How does a small helical protein hold on to a surface that is partly greasy and partly charged? That was the problem at this site on the ribosomal protein bS18-alanine N-acetyltransferase from Lachnospiraceae. Valines and aromatic rings lay among acidic and basic side chains, and polar groups are costly to bury without a partner. Nobody measured binding here; every structure and outcome came from a prediction model.

The target: MITKAEMGDVLAIQAVENLCFKDAWTKKMITSALEGVYDEVYVYREKESIVGYIDFRIVQDEAEVFRIAVVPEKRKMHCAWQLMEVMQEVCRQKNIVKQFLEVRVSNEPAIALYQKYGFVEIGRRKEYYINPVEDAILMKKEEEKC

The starting binder, 68 residues long: RSIAEVLKYAIRFSKEFLETGSTGNERNALKLVKEARERGANLPSVEEFKRMFDKDHDRLRETVKALQ

Co-folded model of the target and the binder:
Amino acid sequence: MITKAEMGDVLAIQAVENLCFKDAWTKKMITSALEGVYDEVYVYREKESIVGYIDFRIVQDEAEVFRIAVVPEKRKMHCAWQLMEVMQEVCRQKNIVKQFLEVRVSNEPAIALYQKYGFVEIGRRKEYYINPVEDAILMKKEEEKC
Amino acid sequence: RSIAEVLKYAIRFSKEFLETGSTGNERNALKLVKEARERGANLPSVEEFKRMFDKDHDRLRETVKALQ
């Protein structure tokens, strides 16, 4: 079940971060995201735990994926899919016209997921990521006009 | 949102850009700088901010510090 994150979720989100990333967000960074007026943070709950979350930002009529994480289990792909569905529904409700993200060039599963949602590559940034150093693909989804 | 809050987040996104190089932070900071200037804030131009993000990070740091 996916719900909007609450301040009581900070430690559980941190646990997901520590399982997913070498450059995990600190407690302070997660707290700032939950308090951020431009952040939309949703968590994927399974019983007594959080197994994934998404932080996307909406500024004016544009949105971007800032963080998406799912614990390393065989269900990782369908959880990321469901988090993206929540983002797409929120963006539809708010009439967002453009969506953006950056992703490691090596992250083939994430790139495939984003392409499925209509994101296309618009550029690359050399050595954008660290630990390890890696290029990023910049991707954009433009919403259709009615 | 108040001009003060718009400025707060323009500064926050600029700081996050300086820490991460995130294109999203630059994009969001520039949108908020533009909005604040349109509402009367006394800030460097959007073009000056673009140059700071693109190549003059020392000036960006000084500007962020001065605006806090």
């Amino acid at each position: 079940m996916i719900t909007k994150a609450e301040m009581g979720d900070v430690l559980a989100i941190q646990a997901v971060e520590n399982l997913c990333f070498k450059d995990a967000w600190t407690k302070k960074m997660i707290t700032s995201a939950l308090e951020g007026v431009y952040d939309e943070v949703y968590v994927y709950r399974e019983k007594e735990s959080i197994v994934g979350y998404i932080d996307f930002r909406i500024v004016q009529d544009e949105a971007e994926v800032f963080r998406i994480a799912v614990v390393p289990e065989k269900r990782k792909m369908h959880c990321a899919w469901q988090l993206m569905e929540v983002m797409q529904e929120v963006c539809r409700q708010k009439n967002i016209v453009k969506q953006f993200l950056e992703v490691r060039v090596s992250n083939e599963p994430a790139i495939a997921l984003y392409q499925k949602y209509g994101f296309v590559e618009i550029g690359r940034r050399k050595e954008y990521y660290i630990n390890p150093v890696e290029d990023a693909i910049l991707m954009k989804k433009e919403e259709e006009k009615c | 949102r108040s001009i003060a809050e718009v400025l707060k987040y323009a500064i926050r996104f600029s700081k996050e850009f300086l820490e991460t190089g995130s294109t999203g932070n630059e994009r969001n900071a520039l949108k908020l700088v533009k909005e604040a200037r349109e509402r009367g804030a006394n800030l460097p131009s959007v073009e000056e901010f673009k140059r700071m993000f693109d190549k003059d990070h020392d000036r960006l740091r000084e500007t962020v510090k001065a605006l806090q």

The binder met the target mainly through its first two helices. Each mutant was built on the running best, initially this starting design, and judged against it.

We begin with Y9F+R12Y, in the first helix. Y9 had rested on the target's G36, V37 and Y38 and hydrogen-bonded to the V37 backbone, while R12 bonded to the target's S32 backbone. According to the model, the pair likely weakened binding greatly. No reliable pose emerged. Both mutations removed hydrogen-bond donors, and either loss could have mattered.

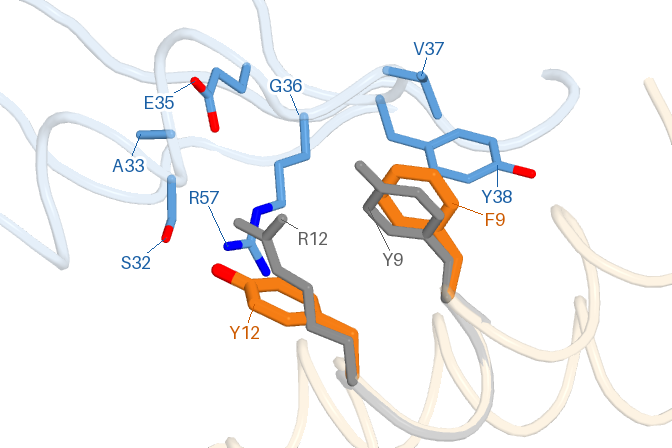
Y9F+R12Y overlaid on the earlier pose near the target's S32, V37 and Y38, with old side chains gray, new ones orange and target residues blue. These views use one predicted model apiece and draw its polar contacts as dashes; the description keeps to bonds found in a majority of the models.

In R1A+L32R, the N-terminal R1 had touched the target's V37 and hydrogen-bonded to its Y38, and L32, in the second helix, had leaned on the target's Y38 and V59. Afterward, predicted affinity was much lower. The model could not place the binder with confidence. A charge on that greasy patch was a plausible cause, though the arginine lost at position 1 could have contributed.

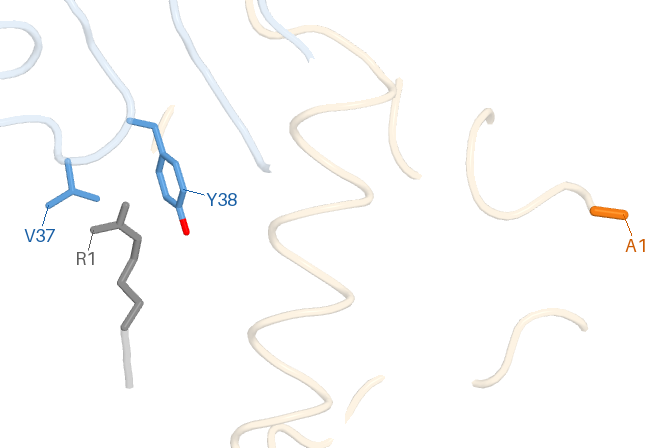
R1A overlaid on the earlier pose, beside the target's V37 and Y38.

G24S+R27Q altered the second helix, where G24 had grazed the target's E64 and E102, and R27 had formed a salt bridge with its E64 and lain against its F100. This was likely a poorer binder than the running best. Its pose was uncertain. Glutamine could not supply the charge, and serine may have crowded a close approach.

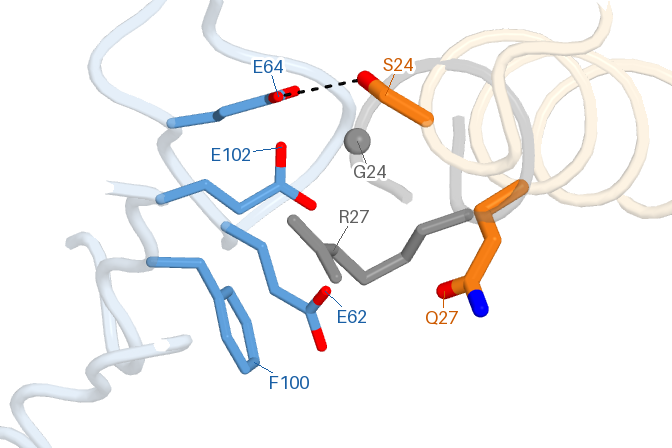
G24S+R27Q near the target's E64, F100 and E102.

R1Q+E26R changed the arginine on the target's V37 and Y38 and a second-helix glutamate with no lasting contact. Checked in silico, it looked like an upgrade, and became the running best. Q1 still lay on the target's Y38, R26 found no steady partner, and the binder's N28 gained a hydrogen bond to the target's E64. The arginine at position 1 was evidently dispensable, but neither mutation alone could be credited.

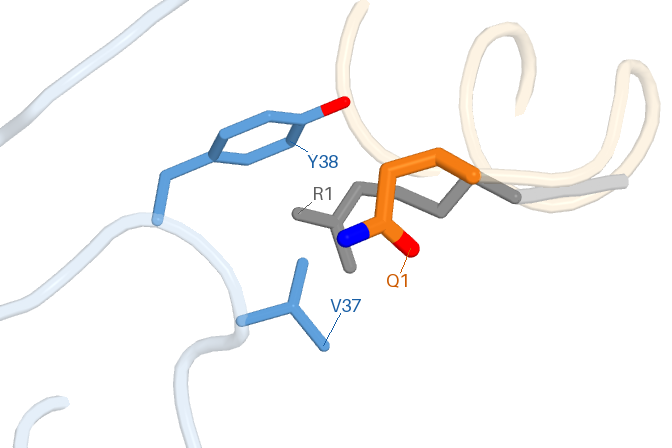
R1Q beside the target's V37 and Y38.

Q1F+N28M replaced that glutamine on the target's Y38, along with N28, which had touched the target's V59 and bonded to its E64. The modelled effect was to reduce binding. F1 covered the target's V37 and Y38, and M28 its V59, A63 and E64, while the binder's K31 traded its bond to the V59 backbone for the target's Q60 and D61. The added packing perhaps failed to repay the lost hydrogen bonds.

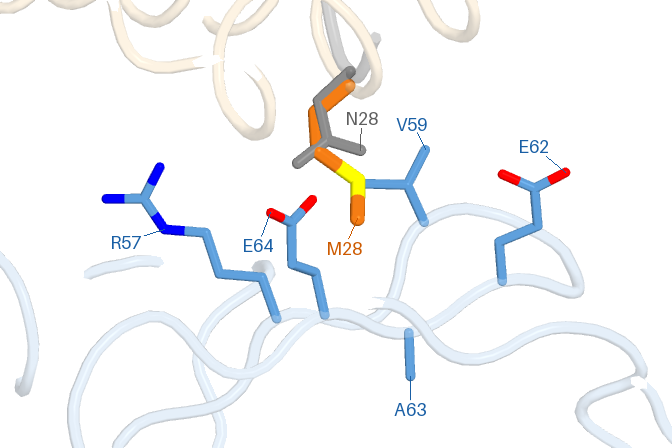
N28M among the target's V59, A63 and E64.

R27W+N28K changed the neighbors that had shared the target's E64, with R27 also on its F100 and N28 on its V59. The model suggested a large loss of binding. The binder adopted a different pose, with W27 on the target's R125 and Y128, and K28 pairing with its E64 and E102. The new salt bridges apparently could not make up for the original arrangement.

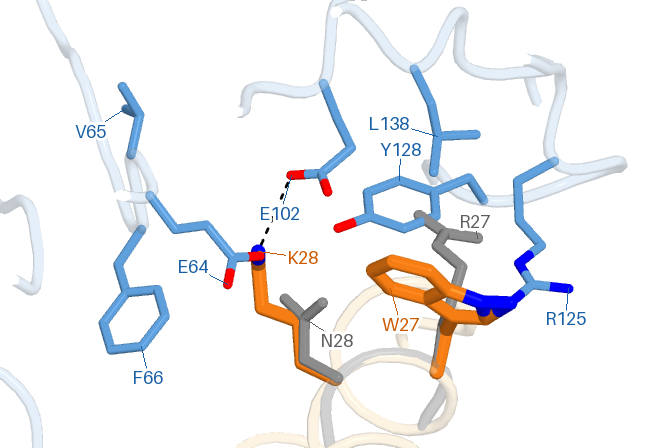
R27W+N28K with the old binder overlaid on the new pose, near the target's E64, E102, R125 and Y128.

In T23S+N28Q, both in the second helix, T23 had hydrogen-bonded to the target's R125, and N28 had contacted its V59 and E64. Predicted affinity rose, and both mutations were carried forward. S23 bonded to the target's E102, and Q28 lay along its R57 and V59, bonding to the R57 backbone. The binder's N25 also settled onto the target's F66. Glutamine's extra reach may have helped, though the serine could equally have contributed.

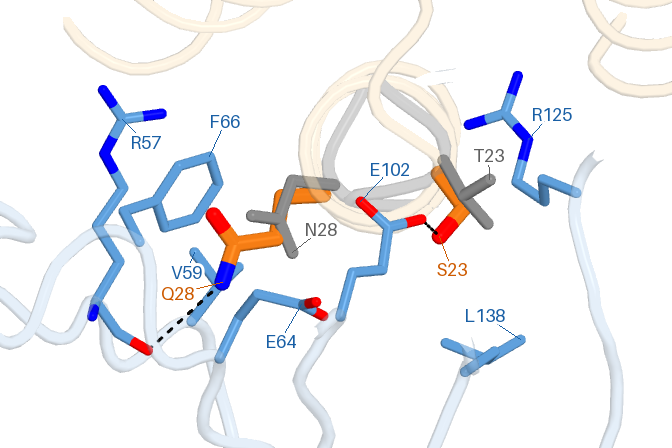
T23S+N28Q among the target's R57, V59, E102 and R125.

F13D+K65E paired a first-helix ring, which had sat on the target's Y38 and R57, with a fourth-helix lysine that made no steady contact. The result was likely a far poorer binder. D13 did form a salt bridge with the target's R57, and E65 remained unengaged. Stripping water from a carboxylate in that partly greasy spot may have cost more than the bridge returned.

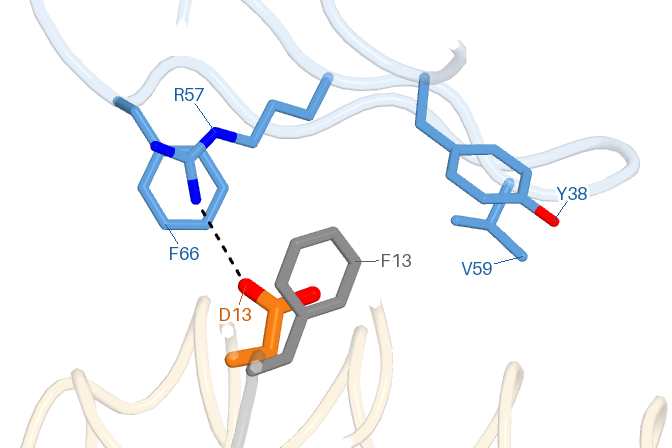
F13D near the target's Y38, R57 and V59.

F13R+T20K replaced the same ring on the target's Y38 and R57, plus a first-helix threonine that had brushed its Y128. On the computer, this looked like a downgrade. R13 lay against the target's R57, positive beside positive, and the binder's N25 lost its hydrogen bond to that residue. K20 only skimmed the target's W25 and M29. Repulsion was a reasonable suspect.

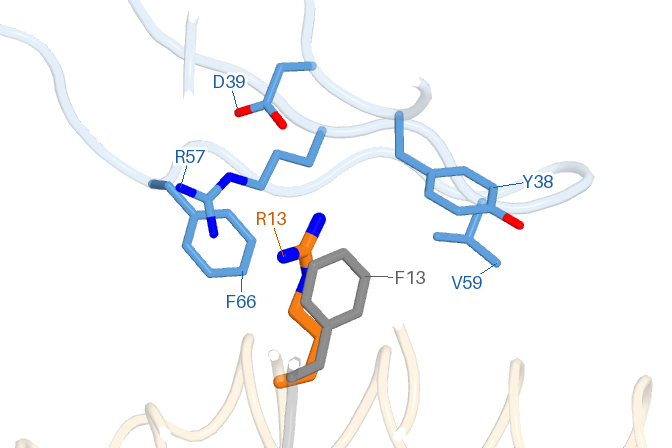
F13R near the target's Y38, D39 and R57.

In Q28M+D58E, Q28 had touched the target's R57 and V59 and bonded to the R57 backbone, while D58, in the fourth helix, had no stable partner. The pair did essentially nothing to predicted binding and was not kept. M28 spread over the target's R57, V59, A63 and E64, and E58 stayed free. Here broader packing seemed to offset the lost bond.

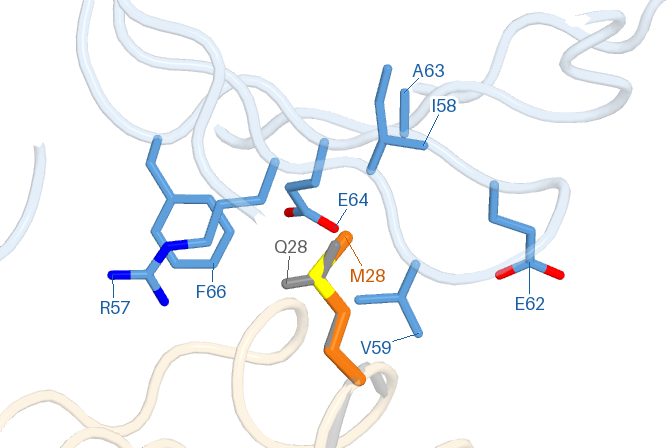
Q28M among the target's R57, V59, A63 and E64.

E16D+L32V shortened two side chains: E16, the first helix's salt bridge to the target's R57, and L32, on its Y38 and V59. By the model's account, binding likely fell sharply. No convincing pose was found. Both replacements kept their chemical character, so reach may have been the issue, or their weaker preference for helices.

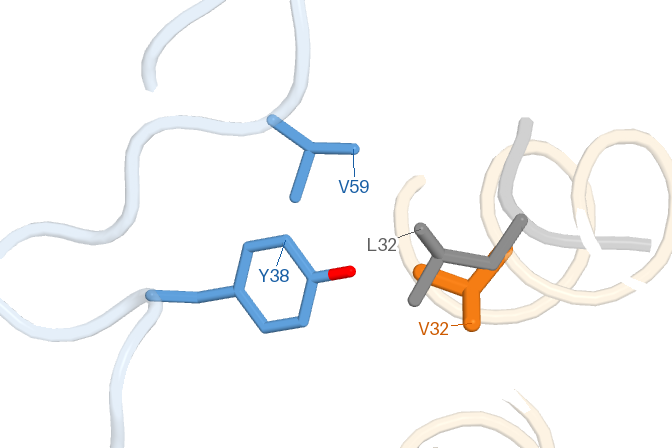
L32V beside the target's Y38 and V59.

With E5N+R27K, the first helix's E5 had only just reached the target's V37, and R27 had engaged its E64 and F100. Computed affinity was far lower. The binder's placement was unresolved. Lysine kept the charge but lacked arginine's flat, multiply hydrogen-bonding tip, which may have mattered, although E5N was not ruled out.

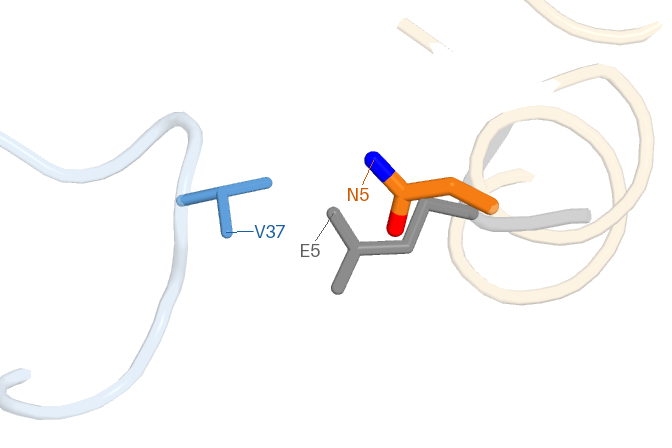
E5N overlaid on the earlier pose, beside the target's V37.

In Q1V+R12G, Q1 had lain on the target's V37 and Y38, and R12 had bonded to its S32 backbone while sitting near its like-charged R57. This was predicted to be a much poorer binder. V1 scarcely reached the target's Y38, and G12 held nothing. Besides losing those contacts, the first helix may have been loosened by glycine.

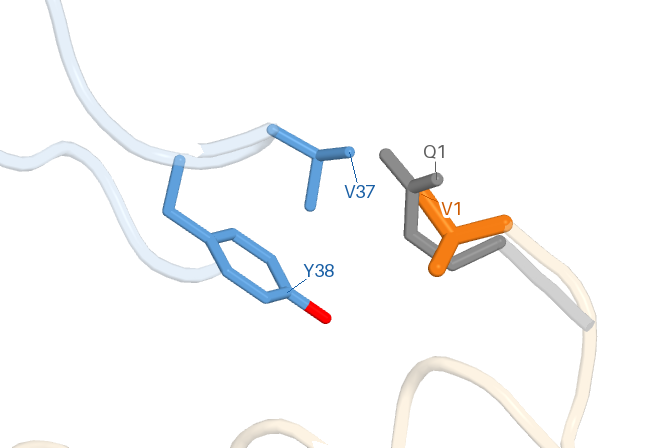
Q1V beside the target's V37 and Y38.

G21D+R27Y changed a loop glycine whose backbone had bonded to the target's R125, and the arginine on its E64 and F100. In silico, this looked like a severe downgrade. The model settled on no trustworthy pose. Tyrosine could not replace the salt bridge, and aspartate may have strained the loop.

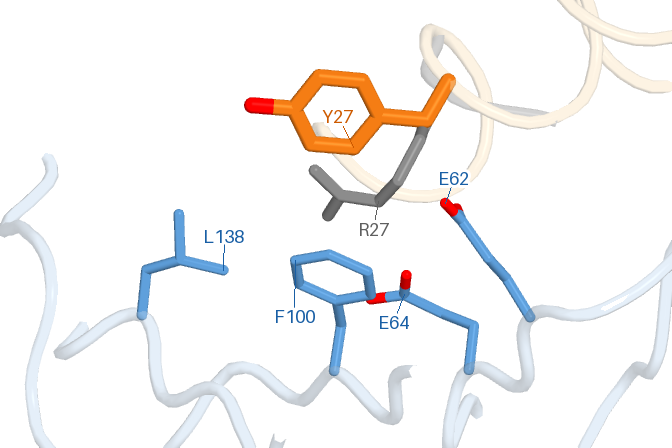
R27Y overlaid on the earlier pose, near the target's E62, E64 and F100.

Y9K+N25W replaced the tyrosine on the target's G36, V37 and Y38, and the asparagine that had bonded to its R57 and touched its F66. The predicted effect was to cut binding heavily. The pose was left in doubt. Lysine offered no ring to cover that loop, and tryptophan may have been too bulky.

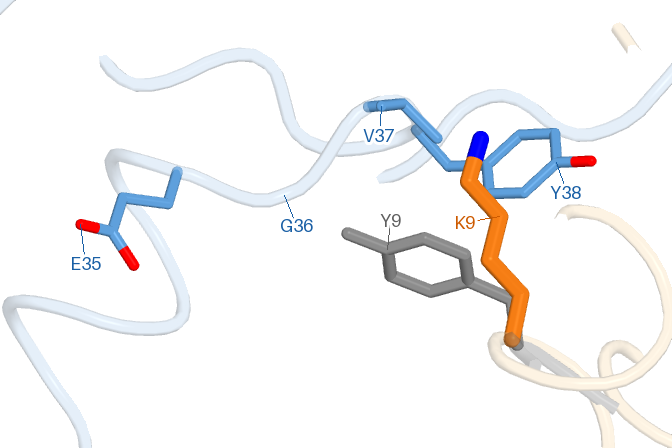
Y9K overlaid on the earlier pose, near the target's G36, V37 and Y38.

In N25P+Q28M, both old residues had hydrogen-bonded to the target's R57, with N25 also on its F66 and Q28 on its V59. The model indicated that binding likely weakened. P25 made no lasting contact, while M28 still lay on the target's R57 and V59. Since Q28M had been tolerated alongside D58E, proline was the likelier cause.

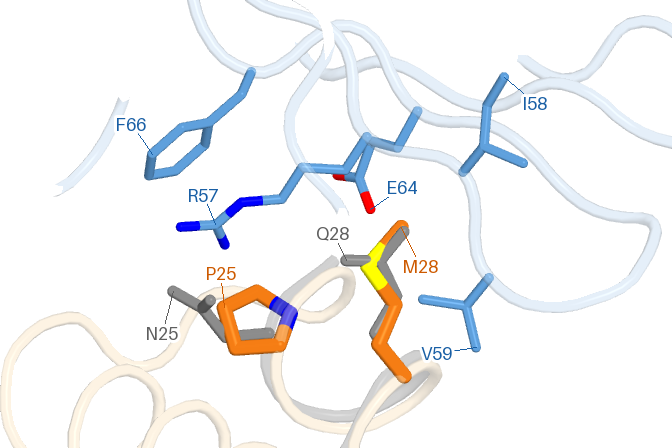
N25P+Q28M among the target's R57, V59 and F66.

F13N+K65E returned to the ring on the target's Y38 and R57 and the unengaged fourth-helix lysine. Predicted affinity was higher, and this became the running best. N13 merely brushed the target's F66, and E65 had no steady partner. The binder's R12 gained a salt bridge to the target's D39 and a further bond to its S32, while Y9 and N25 lost their hydrogen bonds. A smaller residue may have let R12 settle, though K65E could have shared the credit. Because F13D had also come with K65E, that comparison was clean: the model much preferred the neutral amide to the acid.

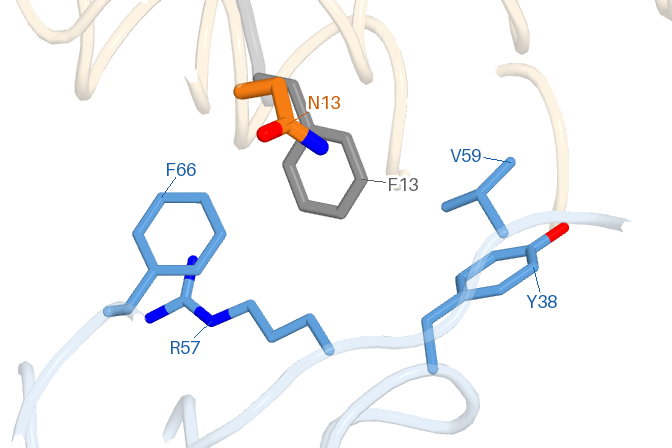
F13N near the target's Y38, R57 and F66.

In G24P+E35Q, the binder's G24 had grazed the target's E64 and F66, and the binder's E35 had hydrogen-bonded to the target's Q60. This was likely a far poorer binder than the running best. No dependable pose appeared. Glutamine could in principle still have made that bond, so suspicion leaned toward proline crowding a tight spot.

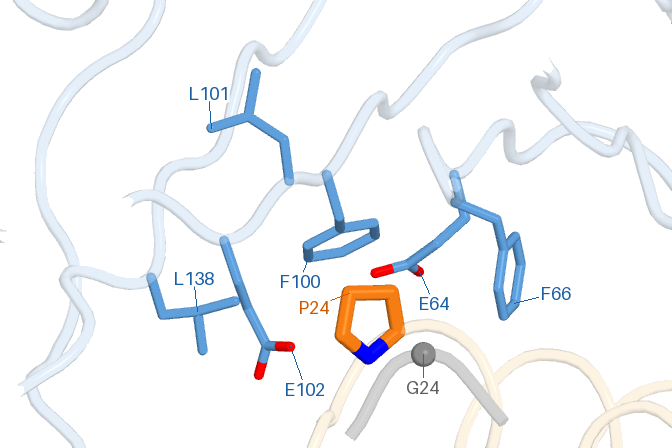
G24P overlaid on the earlier pose, near the target's E64, F66 and E102.

The best design overall thus carried R1Q+F13N+T23S+E26R+N28Q+K65E. It was predicted to bind far better than the start, with a confidently modelled interface.

Its sequence: QSIAEVLKYAIRNSKEFLETGSSGNRRQALKLVKEARERGANLPSVEEFKRMFDKDHDRLRETVEALQ

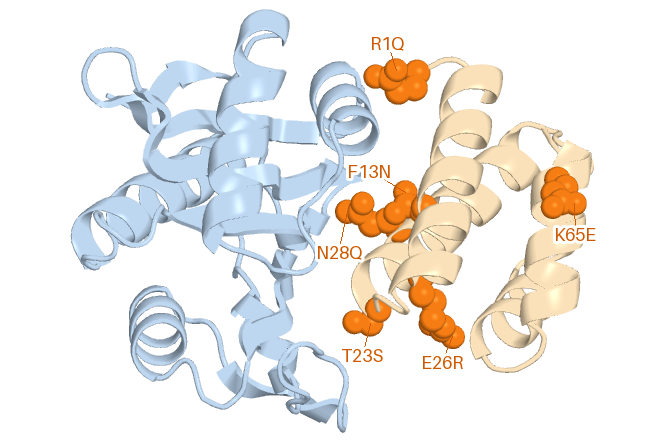
The final complex, target pale blue and binder pale orange, with side chains that differ from the start as orange spheres.

So what did this target want? With the caution that mutations always came in pairs, the predictions favored covering its greasy patch around V37, Y38 and V59 with the binder's Y9 and L32. Around that, they favored long charged side chains: R12 for the target's S32 and D39, E16 for its R57, and R27 for its E64 and F100. The binder's K31 and E35 held the target's edge from Q60 to E62.

Elsewhere on the binder, the favored design had neutral polar residues at positions 1, 13, 23, 25 and 28, with methionine tolerated at 28, and kept glycine at 21 and 24. The predictions argued against charge at 13 or 32, shortening 16 and 32 together, proline at 24 or 25, and any tested replacement of R27, even lysine.